# Mutating a nanobody against a Yarrowia Impact protein

The target is the Impact N-terminal domain-containing protein from Yarrowia, possibly a single domain of it.

Target sequence: MLKHTKTGAKTLQRAYSSSTNTWTVSQTITDKKSVFVGRAIHISSESDAKEKLQQLWADKSMKKATHQIYAWKSGNESGFDNGGEAPGGSKLMELLSKRDDGVLVLVTRWYGGVSIGGARFRHIVRCGQEALTQLK

Starting nanobody, numbered sequentially along the chain: EVQLQESGGGLVQAGGSLRLSCAASGRTSSIDVMGWFRQAPGKEREFVAEIILIVDFSYYADSVKGRFTISRDNAKNTVYLQMNSLKPEDTAVYYCAAMRLSSINFAYWGQGTQVTVSS

Structure prediction before any mutation:
């Protein structure tokens, strides 16, 4: 874990705490110019999941994405969004069914202009699984 | 090493049905995705159907949706392709294929089984 310094200690401690809540990232998959990237992070609640998504989506590269497919699980609650790639979100939720911790998994797609058909689901599942495997 | 063996091909009249089988043997724990492809004479090999085993999710080429169903038998390391309402344009050699999710392409292929649909 990162150690904070004395200069701006509260700011550095918030930054340190923020970096211990760091998204994992899958390898990038490119298929006929479509790009897929998976991300996963621990969460404490649904509102924490939504806040973390908002923070991530504020980045300009994420604003250009055509599809944001995600699922989350925390305690007895869970949810998903197919992000226009049904049933991609529900399949990401299936990856979470085997876990008992609070997690959020996101797969982002930038559409390349050429349909890749059902292969997109293989990429969604691969990216999601790869990102989840990196979580401690 | 993974070996794939197709069976169930044959001659059938239009509107009929066939069920193809693909048995996987060898290091089958390295297989995450199984699928079916086909190749008609003079044409490129084309995708037919695929099942992503980790999430038990199947998807199909548009040309076969509603007519073909891919399924699996976990106990036998076997996938099936149920082909209903067959058309002459379904005539092809059908190949079983398999891959790891960590791979980009299907790495394991069967020898193929001929399906001929007569009008």
């Amino acid at each position: 874990m990162l150690k904070h310094t004395k200069t701006g200690a509260k700011t550095l401690q918030r930054a340190y705490s923020s970096s211990t809540n760091t998204w994992t990232v899958s390898q990038t998959i490119t298929d006929k110019k479509s790009v897929f990237v998976g991300r996963a992070i621990h969460i404490s609640s649904e509102s924490d999941a939504k806040e973390k998504l908002q923070q991530l989506w504020a980045d300009k590269s994420m604003k250009k994405a055509t599809h944001q497919i995600y699922a989350w699980k925390s305690g007895n609650e869970s949810g998903f969004d197919n992000g226009g790639e049904a049933p991609g979100g529900s399949k990401l939720m299936e990856l979470l069914s085997k876990r008992d911790d609070g997690v959020l998994v996101l797969v982002t797609r930038w559409y390349g202009g050429v349909s890749i058909g059902g292969a997109r689901f293989r990429h969604i599942v691969r990216c999601g699984q790869e990102a989840l495997t990196q979580l401690k | 090493e993974v070996q794939l063996q197709e069976s169930g091909g044959g001659l059938v009249q239009a509107g009929g049905s066939l069920r193809l089988s693909c048995a996987a043997s060898g290091r089958t724990s390295s297989i995450d995705v199984m699928g079916w492809f086909r190749q008609a004479p003079g044409k490129e090999r084309e995708f037919v159907a695929e099942i992503i085993l980790i999430v038990d999710f199947s998807y199909y080429a548009d040309s076969v949706k509603g007519r073909f169903t891919i399924s699996r038998d976990n106990a036998k390391n076997t996938v099936y392709l149920q082909m209903n309402s067959l058309k002459p344009e379904d005539t092809a050699v059908y190949y079983c294929a398999a891959m790891r999710l960590s791979s980009i392409n299907f790495a394991y292929w069967g020898q193929g089984t001929q399906v001929t649909v007569s009008s």

All structures and binding effects described here come from computation, and none has been measured.

## 1. Position 55

In the starting nanobody, V55 of CDR2 rests against the target's helical residues K91, L95 and V125. What does V to Q at position 55 do?

Prediction: The mutant ranks far worse, and the starting design remains the current lead. No reliable binding arrangement emerges. Glutamine is probably too polar or too long for this largely hydrophobic patch.

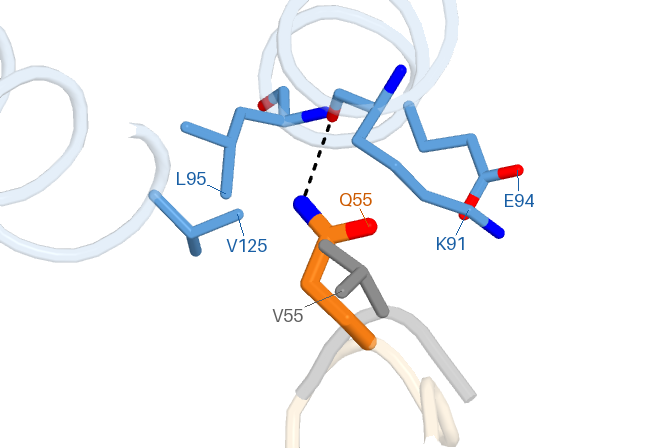
V to Q at position 55, with the old side chain gray, the new one orange, and target K91, E94, L95 and V125 blue. Here and below, any dashes link polar atoms that lie close in one sampled model; a bond that most other predictions lack is treated as absent in the text.

## 2. Position 104

I104 in CDR3 only grazes target R122 and R126. How does I to L at position 104 fare?

Prediction: The mutation is predicted to be advantageous and is carried forward. L104 lightly brushes target R122 and H123, while binder L101 loses its backbone hydrogen bond to target R126. Leucine's different branching may suit the loop, but the contacts do not explain the gain.

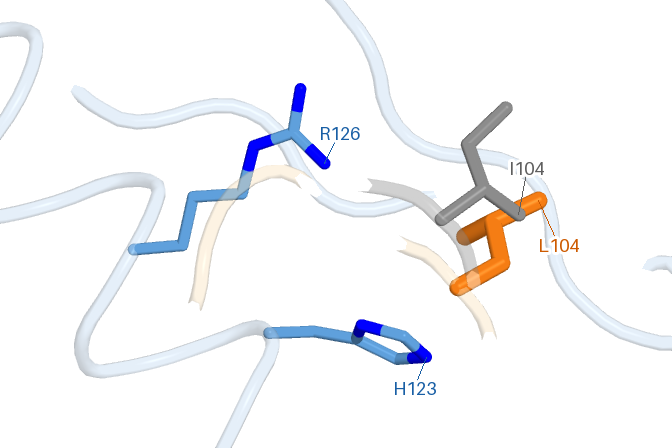
I to L at position 104, beside target H123 and R126.

## 3. Positions 102 and 103

In CDR3, S102 makes a backbone hydrogen bond to target R126, which S103 now scarcely reaches. What follows from S to W at both positions?

Prediction: The pair is tolerated, ranking about the same, and is not kept. W102 has no lasting target contact, while binder W103 and L101 form backbone hydrogen bonds to R126. Binder Y59 loses target F121, and L101 loses target R122, so gains and losses may cancel.

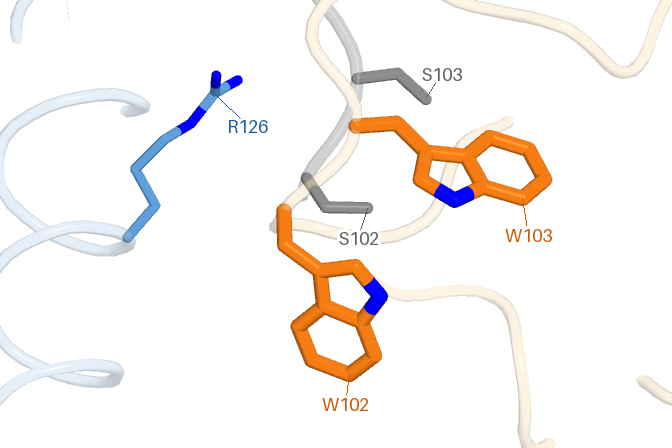
S to W at positions 102 and 103, beside target R126.

## 4. Position 105

N105 in CDR3 has no persistent contact with the target. Does N to D at position 105 matter?

Prediction: Predicted affinity is essentially unchanged, and the current lead stays. Aspartate finds no partner either, so its charge probably lies too far from the target's arginines to help.

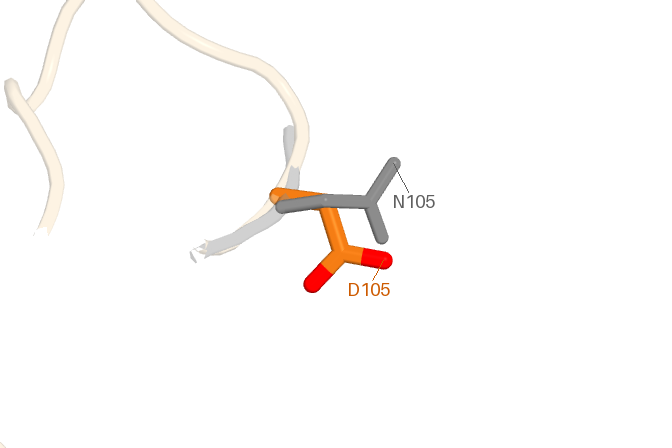
N to D at position 105, with no target residue close enough to draw.

## 5. Position 99

M99 in CDR3 lies against target R122. What is the effect of M to E at position 99?

Prediction: The mutation is predicted to diminish binding and is dropped. E99 forms a salt bridge with target R126 instead of lying against R122. Binder I54, V55 and Y59 gain contacts, but Y59 loses target G117 and F121, and binder L101 loses R122. The new charge pair apparently cannot repay the disturbed packing.

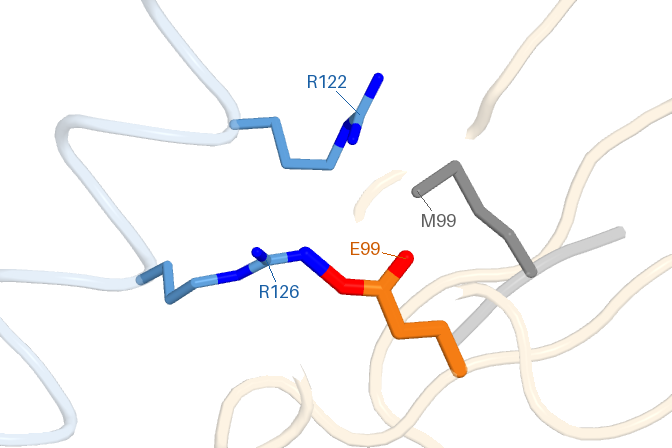
M to E at position 99, beside target R122 and R126.

## 6. Position 55

Binder V55 still sits against target K91, L95 and V125. How does V to T at position 55 compare with the current lead?

Prediction: The calculation strongly disfavors it and cannot place the mutant with confidence, so valine stays. Threonine has nearly valine's shape, with a hydroxyl replacing a methyl. Taken with glutamine, this suggests that polarity is the main problem here.

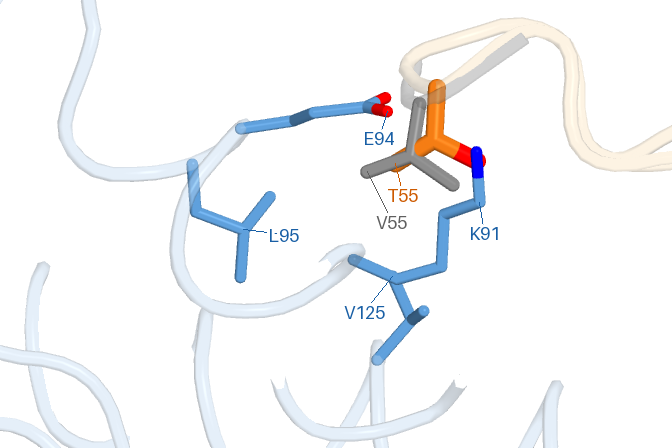
V to T at position 55, beside target K91, E94, L95 and V125.

## 7. Position 106

F106 in CDR3 makes only glancing contact with target R122. What happens with F to N at position 106?

Prediction: The mutant ranks far worse and is discarded. Its position on the target is uncertain. So slight a contact hardly explains the loss; the aromatic ring may instead support the fold of CDR3.

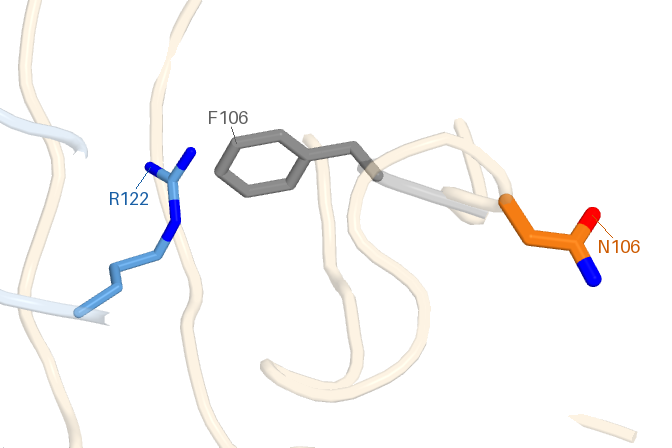
F to N at position 106, overlaid on the earlier design's pose beside target R122.

## 8. Position 52

I52 in CDR2 nestles against F121, R122 and V125 on a target helix. What does I to E at position 52 do?

Prediction: Predicted affinity decreases sharply, and isoleucine is retained. No dependable complex emerges. Although an arginine is nearby, burying a carboxylate against phenylalanine and valine probably costs more than charge attraction returns.

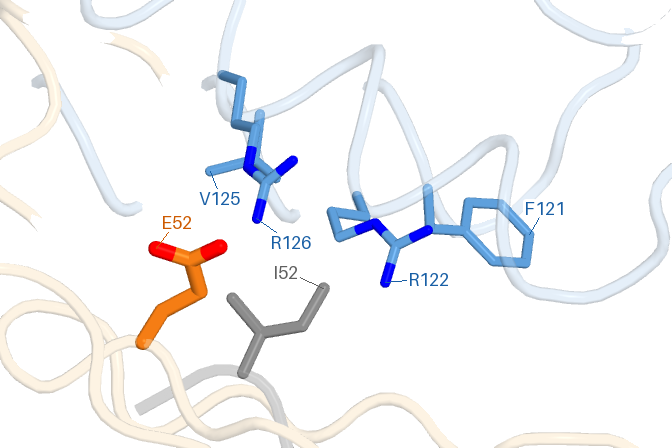
I to E at position 52, beside target F121, R122, V125 and R126.

## 9. Position 58

S58 in CDR2 makes no sustained target contact. How does S to A at position 58 fare?

Prediction: The mutation is predicted to boost binding greatly, and the mutant becomes the current lead. A58 has no target partner either, although binder V55 gains contact with target E94. That alone hardly explains so large a change. Alanine might help position its binder neighbors F57 and Y59, which both touch the target.

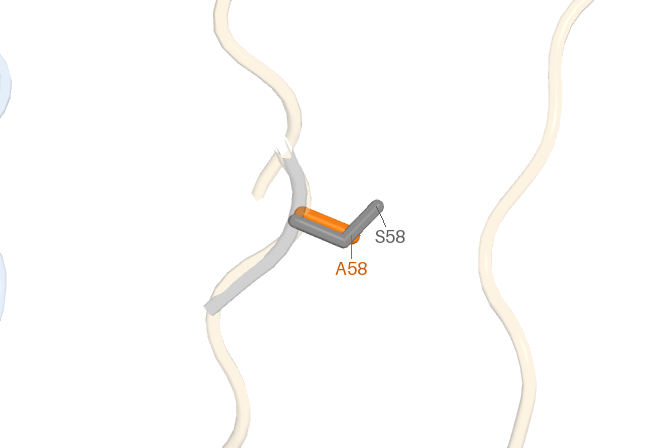
S to A at position 58, with no target residue close enough to draw.

## 10. Position 50

E50 in CDR2 forms a salt bridge with target R122. What follows from E to L at position 50?

Prediction: The mutation is predicted to be severely damaging and is not kept. The nanobody has no convincing placement on the target. Leucine cannot balance the arginine's charge, which likely matters because so much of the binder surrounding R122 is nonpolar.

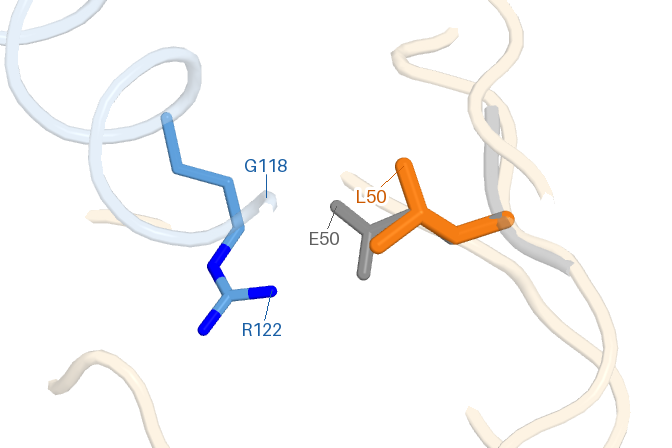
E to L at position 50, overlaid on the earlier design's pose beside target G118 and R122.

## 11. Position 105

With A58 now in the binder, N105 still lacks a regular target partner. What does N to D at position 105 do in this background?

Prediction: It is again tolerated without benefit, and the current lead stands. D105 makes no lasting contact, consistent with a position outside the interface.

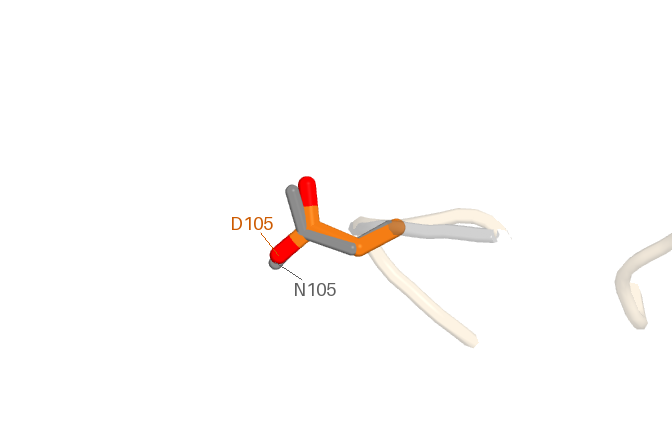
N to D at position 105, with no target residue near enough to show.

## 12. Position 102

Binder S102 meets target R126 through a backbone hydrogen bond. What is the effect of S to Y at position 102?

Prediction: The mutant ranks about level with the current lead and is not adopted. Y102 trades that bond for contact with target E130. Binder D32 gains a salt bridge and binder R100 a backbone hydrogen bond, both to R126. Binder Y59 hydrogen-bonds to target R122 but leaves G117 and F121, and binder V55 leaves target E94. These exchanges seem to balance.

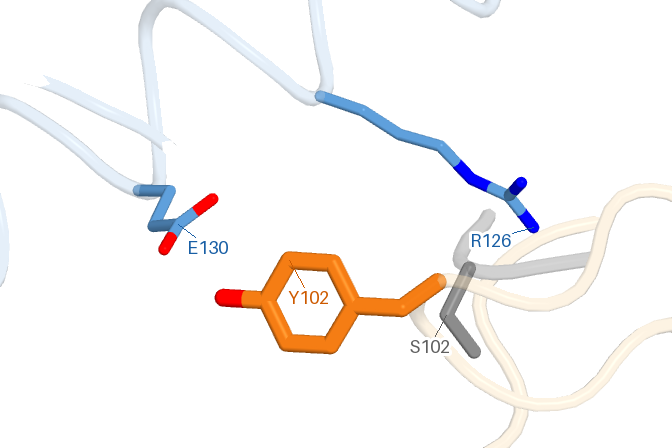
S to Y at position 102, beside target R126 and E130.

## 13. Position 102

Starting again from binder S102 and its backbone bond to target R126, how does S to L at position 102 fare?

Prediction: Predicted affinity decreases greatly, so serine stays. L102 leans on target R126 and E130 without the hydrogen bond. Binder Y59 and V55 change contacts just as in the tyrosine mutant, but no replacement bonds to R126 appear. Both tolerated mutants at this position gain such bonds, which may explain the difference.

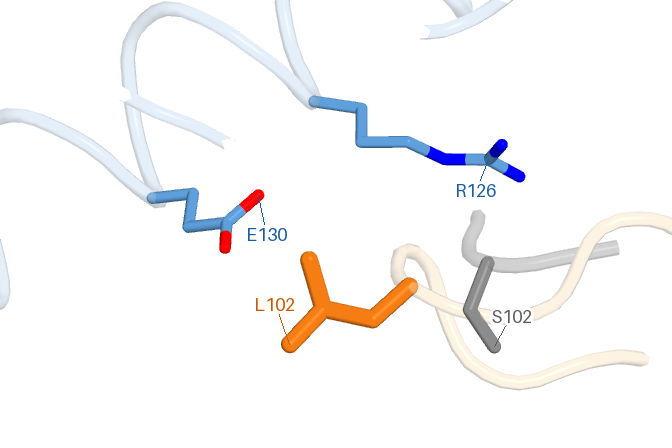
S to L at position 102, beside target R126 and E130.

## 14. Positions 54 and 57

In CDR2, I54 touches target L95, and F57 covers target P87, K91 and F121. What happens with I to V at position 54 plus F to Y at position 57?

Prediction: The pair is disfavored by the calculation and dropped. Both residues keep their partners, but binder V55 loses target E94. The smaller aliphatic side chain or the added hydroxyl could loosen the fit; their effects cannot be separated.

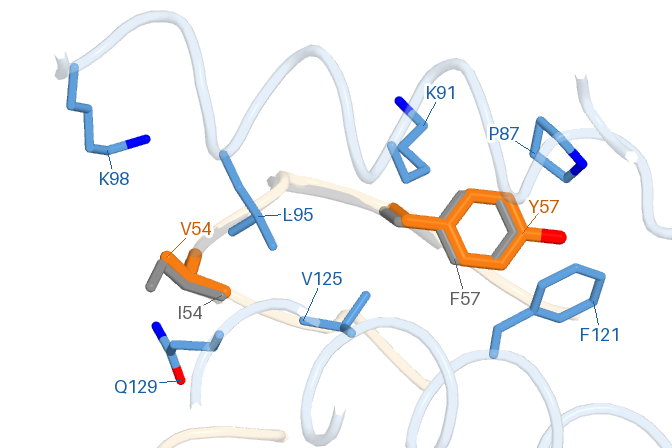
I to V at position 54 and F to Y at position 57, near target residues including P87, K91, L95 and F121.

## 15. Positions 53 and 107

Neither L53 in CDR2 nor A107 in CDR3 consistently touches the target. What follows from L to F at position 53 plus A to Q at position 107?

Prediction: The mutant ranks better, and both mutations are carried forward. Neither new residue engages the target steadily, so contacts offer no explanation. An effect on loop shape is possible, and neither mutation can be credited alone.

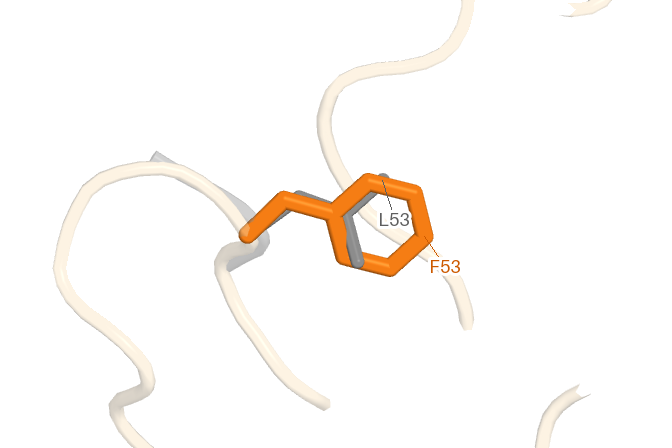
L to F at position 53, with no target residue close enough to draw.

## 16. Position 33

V33 in CDR1 presses against target R122. What does V to D at position 33 do?

Prediction: The mutation is predicted to be highly damaging, and valine stays. D33 forms a salt bridge with target R126, and binder L101 gains a backbone hydrogen bond there. However, both lose contact with R122, and binder Y59 loses target G117. Nonpolar packing around R122 appears more valuable than an extra charge pair.

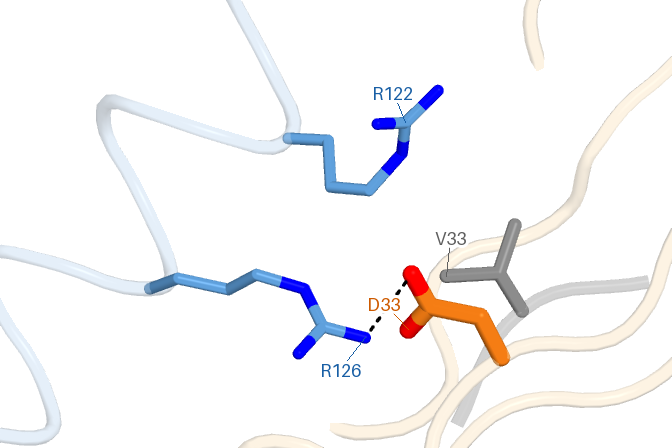
V to D at position 33, beside target R122 and R126.

## 17. Position 99

Binder M99 still lies along target R122. How does M to Q at position 99 fare?

Prediction: The mutant ranks far worse, and methionine is retained. Q99 keeps the contact with R122 and adds a hydrogen bond to it, so the contacts do not account for the drop. Since glutamate is also disfavored, stripping water from a polar side chain may be costly here.

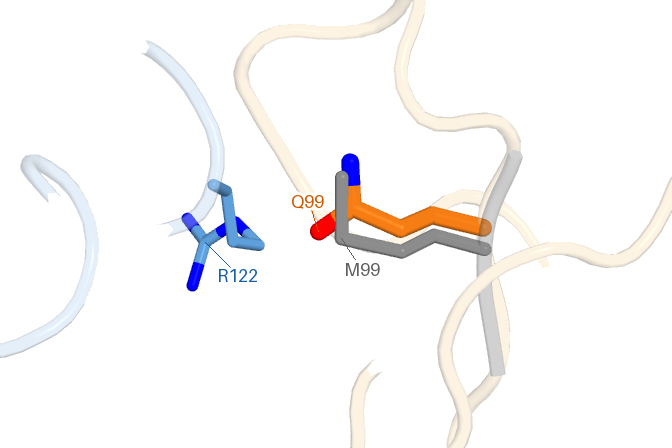
M to Q at position 99, beside target R122.

## What this target wants from a binder

The best design overall ranks far better than the start and has a confidently predicted interface. It carries L to F at position 53, S to A at position 58, I to L at position 104 and A to Q at position 107.

Final sequence: EVQLQESGGGLVQAGGSLRLSCAASGRTSSIDVMGWFRQAPGKEREFVAEIIFIVDFAYYADSVKGRFTISRDNAKNTVYLQMNSLKPEDTAVYYCAAMRLSSLNFQYWGQGTQVTVSS

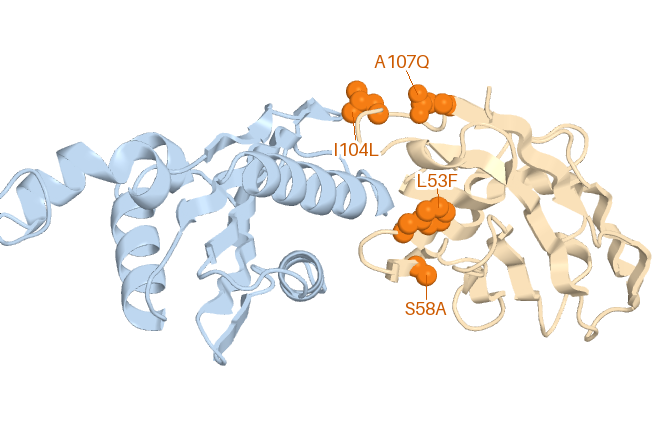
The whole final complex, with the target pale blue, the binder pale orange and side chains that differ from the start as orange spheres.

The predictions favor a binder that surrounds target R122 with one acidic partner, E50, and the nonpolar side chains of V33, I52, M99 and L101. They also favor a hydrophobic CDR2 face: aliphatic I54 and V55 against target L95, with V55 also reaching V125, and aromatic F57 and Y59 against target F121 and nearby loop residues. Target R126 appears to need hydrogen bonding from CDR3, supplied here through a backbone bond with S102.

The calculations disfavor polar or charged replacements at binder positions 33, 52, 55, 99 and 106, even where a new salt bridge or hydrogen bond forms. They also disfavor leucine at 50 or 102, and V54 combined with Y57. The predicted gains come from positions with little or no direct target contact, with the central side chains left intact.